The target is a cyclodeaminase/cyclohydrolase family protein from Bacillota.

Target sequence: MNDVFKGSVDQFLENTSSDSPTPGGGSVAALTGALGAALVQMVGNLTVGKEKYRHVEDEIKELVRKGTHLMDKQKKLAEDDMAHFDSFMEVLSLPKNTPEEQETRKKRLQQALKDATETPLAIASAGVEVLTLTALVAEKGTKNAISDAGVAAHLAEAAVQAALITADCNIPRIEDQTFVQWAEKKKENLSSEAQRLKSESLRNVHSRMG

Starting minibinder: SVRARRREAMRILAGVLIDLREMAIADGGRDPRLNNAIRRIEAYLAAPIDAPGADKTYESIESSVLEVNGIPR

Co-folded model of the target and the binder:
Amino acid sequence: MNDVFKGSVDQFLENTSSDSPTPGGGSVAALTGALGAALVQMVGNLTVGKEKYRHVEDEIKELVRKGTHLMDKQKKLAEDDMAHFDSFMEVLSLPKNTPEEQETRKKRLQQALKDATETPLAIASAGVEVLTLTALVAEKGTKNAISDAGVAAHLAEAAVQAALITADCNIPRIEDQTFVQWAEKKKENLSSEAQRLKSESLRNVHSRMG
Amino acid sequence: SVRARRREAMRILAGVLIDLREMAIADGGRDPRLNNAIRRIEAYLAAPIDAPGADKTYESIESSVLEVNGIPR
């Protein structure tokens, strides 16, 4: 079941709450980031075509295009996150009878752990990009939908922080210390940038709500 | 196809079963989660190819296998 976005929201919730390995926290974080991107696009689409906002129209049109790309990217990343369990099962099914087989299995496991760490980091990175658009639309978008920009700020930041927890799950088992150092630094940077962009967005939202 | 998915699942679980049995021998048979996963895989492999609910059964077994191998959800 690799195309989760063809099913209903009810089915997604049922699967998430079950004992099935997917959807999990990483997939949920990616869906949350996609919802944030959708709200940014909504505010942008409600801004385009209004006389009051004509001076920012080209900038907001570009924001909507970027938001569409990020929404699609988060959807793909949710599917990638779920696919990692199939990769782990394949590795666990490999023979380990000879030293060559043992070494192959170990290398495949290390690569699967790296892949399972990189996907949540990409979800978080895409969430920070959504927050960048959120801050822009909170400043320049229609006041009529400013509360939706505020919701997007909370959802996109939550998606970032949730994805970073998922990235932590496999790091202790990764042997490549250069990769581990890179991942830890990326986590730190993404977390602090998400917090900063959420605060910037909400400042504009609260100022413009009155 | 349904049959193709079932055959692939059986291939994966046959390999996993060998690994879990070796783990159980090393553990002295003390881990009930490991013993339960082994029993469930054995039942899955013994069931007819067209047994109902095979996809859901595989997902539940997958969760147990990942858990005993320390792979978080």

Every structure and outcome here reflects a computed view of the interface, not a laboratory result.

The first step is Y58L/E62Q, in the binder's third helix. Y58 grazes target M89, while E62 rests on target P21 and M89, near the like charge of D86. Is the pair predicted to be harmful or helpful? Very harmful, apparently. No reliable binding pose emerges, and either edit could be responsible. The starting design remains the reference, the best so far.

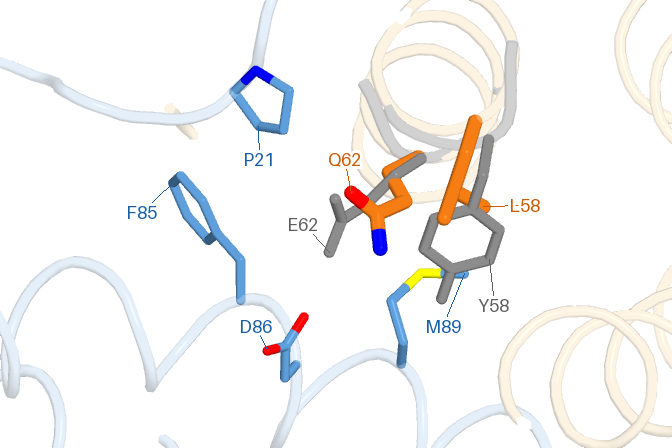
Y58L/E62Q near target P21, F85, D86 and M89, with old side chains gray, new ones orange and target residues blue. Dashes in these pictures mark polar contacts in a single prediction; a bond that most other predictions lack is treated as absent in the text.

The binder's last residue, R73, touches target P21 and hydrogen-bonds to the backbone of target T16, S20, P21 and P23. Is the R73F variant a stronger or weaker predicted binder? Neither, so the reference stays. Phenylalanine lies against target P21 and F85, perhaps making up for the lost hydrogen bonds, while binder L66 loses touch with M89.

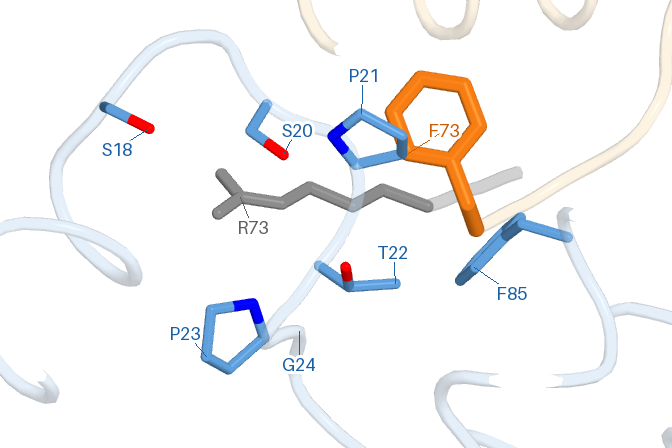
R73F beside target S20, P21, P23 and F85.

In the first helix, R11 and E22 form salt bridges with target E90 and K96, respectively. Would you expect R11N/E22Q to bind better or worse? Worse, by prediction. N11 finds no lasting partner, and Q22 hydrogen-bonds to target N97 instead. Giving up two charge pairs probably costs more than this repays.

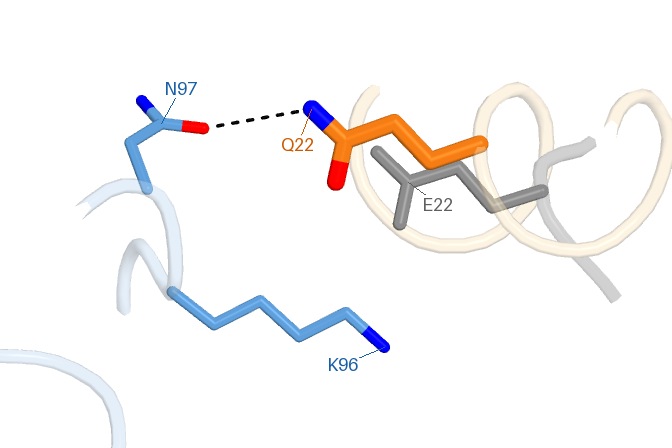
E22Q with target K96 and N97.

E62W/P72L changes the glutamate lying on target P21 and M89, and the tail proline that meets target C169. Does the prediction show help or harm? Severe harm, with no convincing pose. Tryptophan may be too bulky, or the tail may need proline's stiffness.

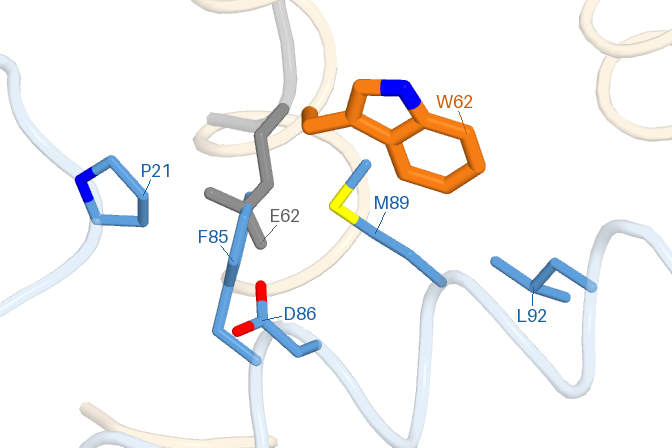
E62W among target P21, F85, D86, M89 and L92.

R11Y alone replaces the arginine paired with target E90. Is modelled binding stronger or weaker? Much weaker, and the binder cannot be placed with confidence. Together with the R11N variant, this suggests that a positive charge near E90 matters in the starting design.

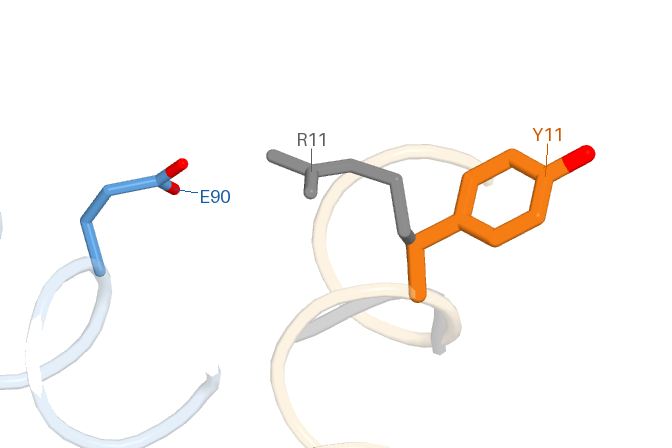
R11Y overlaid on the reference pose, beside target E90.

E59, in the third helix, only brushes target S20 and P21. If you ordered the E59R variant, should you expect better or worse binding? Better; predicted binding improves, and this becomes the reference. Arginine lies against target M1 and S20 and forms a salt bridge with D86. A long, positive side chain seems to suit this acidic neighborhood.

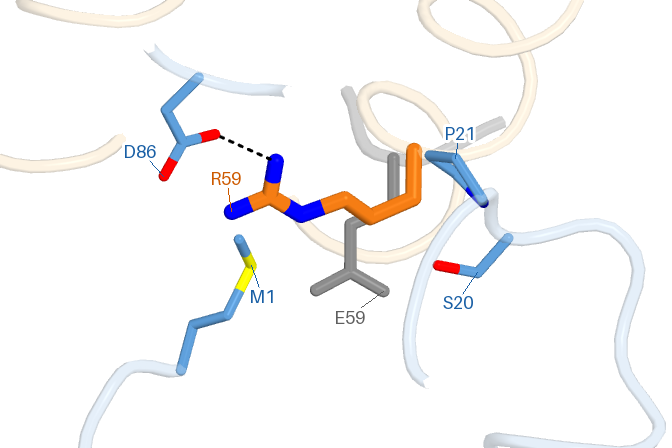
E59R with target M1, S20, P21 and D86.

Binder I12 sits against target M89, E90 and S93, while N69 touches target L92 and makes a backbone hydrogen bond with R173. Is I12Q/N69D harmful or helpful in the prediction? Very harmful, leaving no dependable pose. Both edits bring more polarity next to greasy target side chains, a plausible cost, though their shares are unknown.

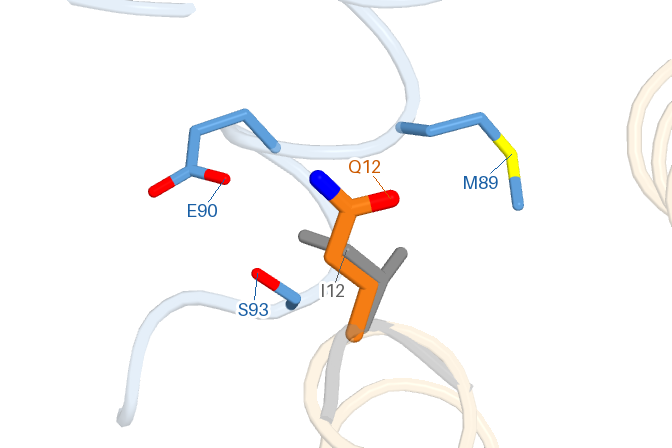
I12Q overlaid on the reference pose, near target M89, E90 and S93.

E8R/E62Q changes two glutamates that face like charges: E8 near target E90, and E62 near target D86. Is the variant predicted to be stronger or weaker? Stronger, and both edits are carried forward. R8 forms a salt bridge with E90, while Q62 hydrogen-bonds to D86 and nestles against P21, F85 and M89. Two repulsions appear to have become attractions, though neither edit is tested alone. Suspicion for the first step now leans toward Y58L.

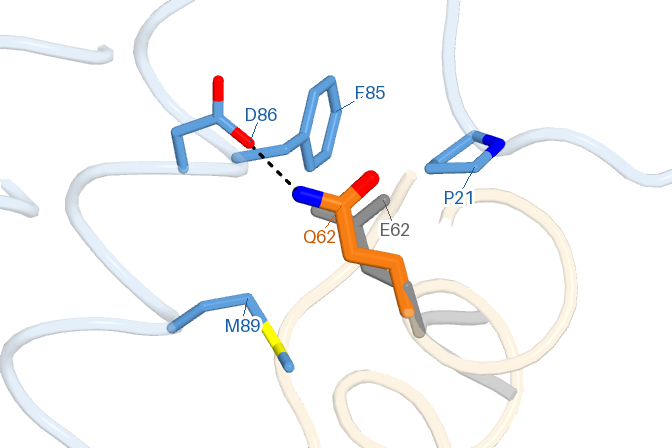
E62Q with target P21, F85, D86 and M89.

In the first helix, R5 has no regular contact with the target, and L13 just reaches target M89. Should R5V/L13Y bind better or worse? Worse; computed binding drops. V5 stays clear of the target and Y13 settles onto M89, but binder Y58 and L66 lose their contacts with M89 and F88, respectively. The larger ring may crowd its neighbors.

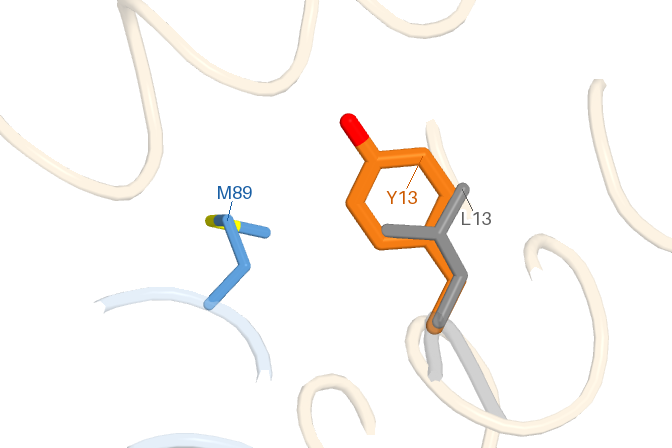
L13Y beside target M89.

V2, near the binder's start, has no lasting target contact. Is V2A predicted to help or harm? Neither, apparently, and it is set aside. Binder R73 loses a hydrogen bond to the backbone of target P21, but alanine, like valine, stays off the interface, which probably explains the indifference.

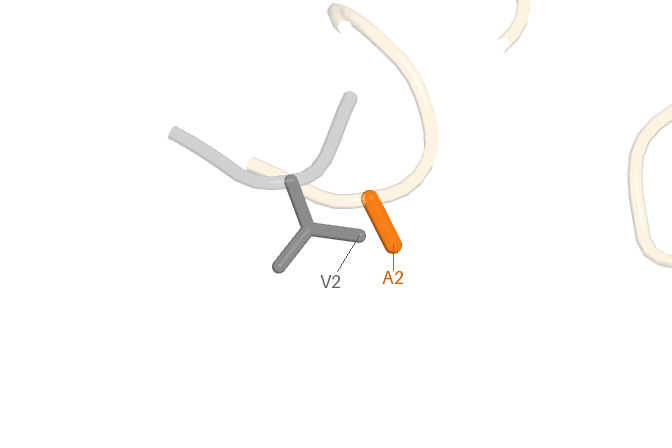
V2A, with no target residue close enough to draw.

In the reference, E22 now only skims target K96 and N97, while N69 still meets target L92 and R173. Is E22Q/N69Q a stronger or weaker modelled binder? About on par, so the reference holds. Q22 has no steady partner, and Q69 keeps both contacts. Little seems to depend on E22 here, and a backbone hydrogen bond can survive a change of side chain.

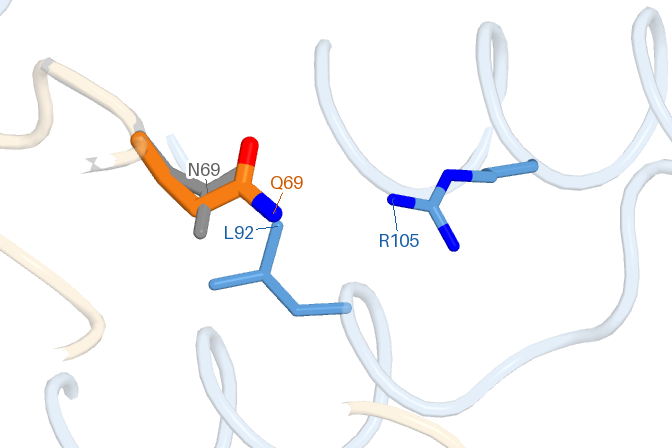
N69Q near target L92 and R105.

Binder L66 lies on target P21, F85, F88 and M89, and a helical turn away N69 touches L92 and bonds to R173. Would L66F/N69F be expected to bind better or worse? Better, and it becomes the reference. F66 keeps leucine's partners and adds L92, while F69 retains asparagine's contacts. Although binder Y58 slips off M89, the rings probably cover this hydrophobic patch more fully. The credit belongs to the pair.

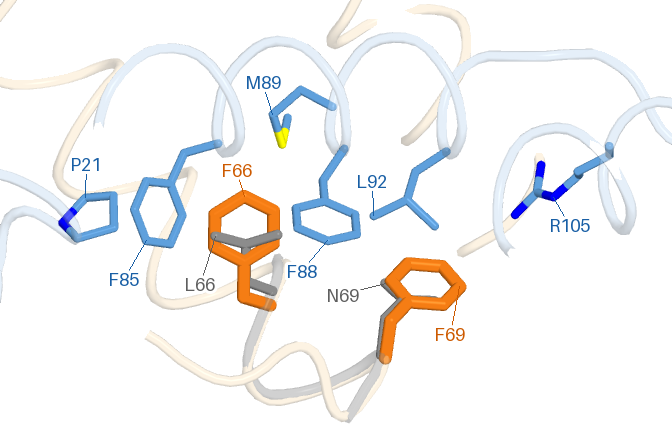
L66F/N69F with target P21, F85, F88, M89, L92 and R105.

L13I/Y58Q alters two residues at the margin: L13 grazes target M89, and Y58 grazes target D86 and M89. Is the predicted effect harmful or helpful? Very harmful. I13 still grazes M89, and Q58 holds no contact. Such small changes do not explain the drop; the original residues may support the binder's own fold.

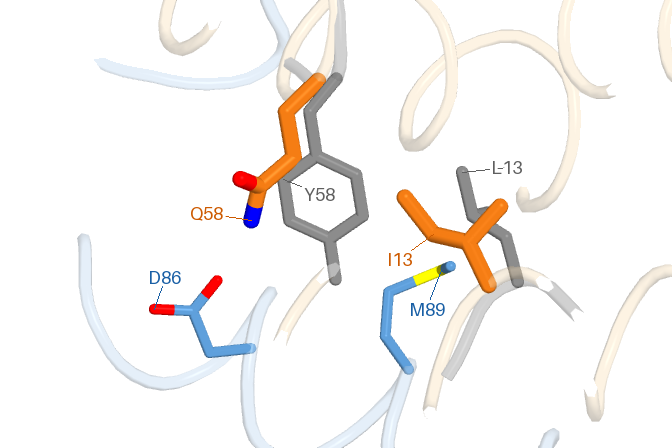
L13I/Y58Q near target D86 and M89.

R8 pairs with target E90, and I12 rests on target M89 and S93. Is R8Y/I12V stronger or weaker by prediction? Neither, and the reference is unchanged. Y8 leans on E90 and hydrogen-bonds to it, perhaps standing in for the salt bridge. The smaller V12 loses S93 but keeps its hydrophobic contact with M89.

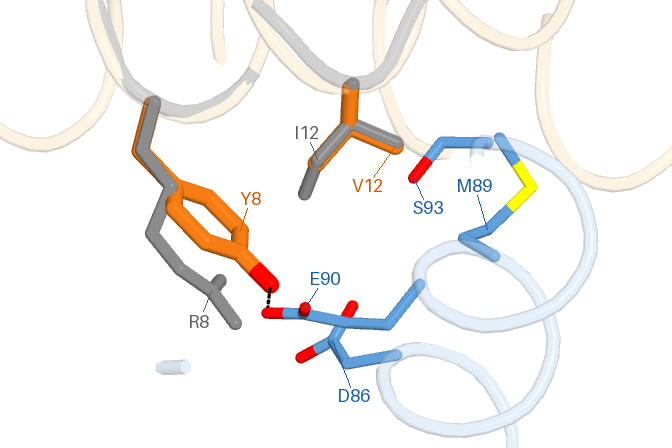
R8Y/I12V with target D86, M89, E90 and S93.

F66 covers target P21, F85, F88, M89 and L92, and the tail's I71 also touches F88. Should you expect better or worse binding from F66R/I71K? Far worse, with no credible pose predicted. Burying positive charges in a greasy patch, with target R173 nearby, is likely to be costly.

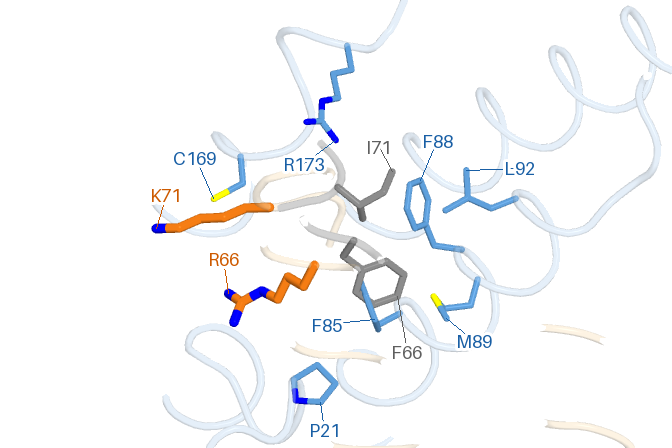
F66R/I71K near target P21, F85, F88, M89, L92, C169 and R173.

Binder V16 sits on target L92 and S93, and P72 on target C169. Is V16H/P72D predicted to harm or help? It harms greatly. H16 leaves L92, touching S93 and K96 and hydrogen-bonding to the backbone of L94, while D72 only brushes F85, C169 and N170. Binder R8 and D19 lose their salt bridges to target E90 and R105, suggesting that the binder shifts out of its seat.

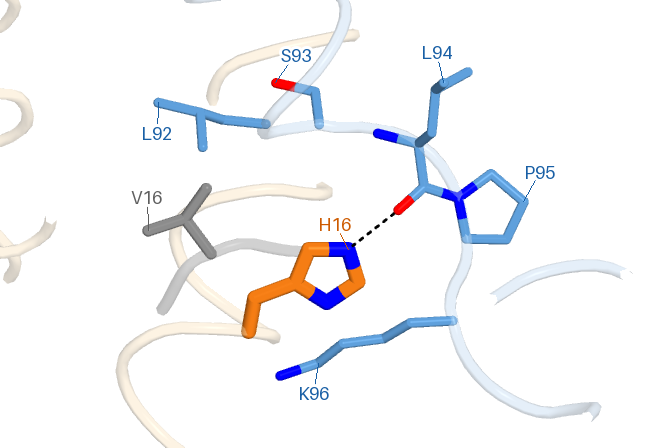
V16H near target L92, S93, L94 and K96, with the earlier binder overlaid on the new pose.

The best design overall carries E8R/E59R/E62Q/L66F/N69F. It has a confidently modelled interface and is predicted to bind far better than the start.

Final sequence: SVRARRRRAMRILAGVLIDLREMAIADGGRDPRLNNAIRRIEAYLAAPIDAPGADKTYRSIQSSVFEVFGIPR

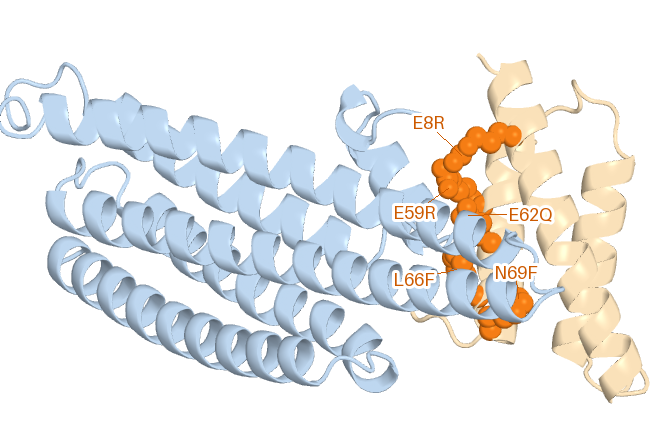
The whole final complex, target pale blue and binder pale orange, with changed side chains as orange spheres.

The predictions favor a binder that covers the target's hydrophobic patch of P21, F85, F88, M89 and L92. That means phenylalanines at binder positions 66 and 69, supported by compact nonpolar residues at 12, 16, 65 and 71, with proline at 72 against target C169. Backbone hydrogen bonds link binder 69 and 70 to target R173.

Around the patch, they favor complementary charges and hydrogen bonds. Target D86 suits arginine at 59 and glutamine at 62, target E90 suits arginine or possibly tyrosine at 8, and target K96 and R105 pair with the binder's D19. The results argue against acids facing D86 or E90, and against charged or more polar replacements for the nonpolar residues on the patch. They also favor leaving binder R11, L13 and Y58 alone: every variant that changes one fares worse, though only R11 is tested singly.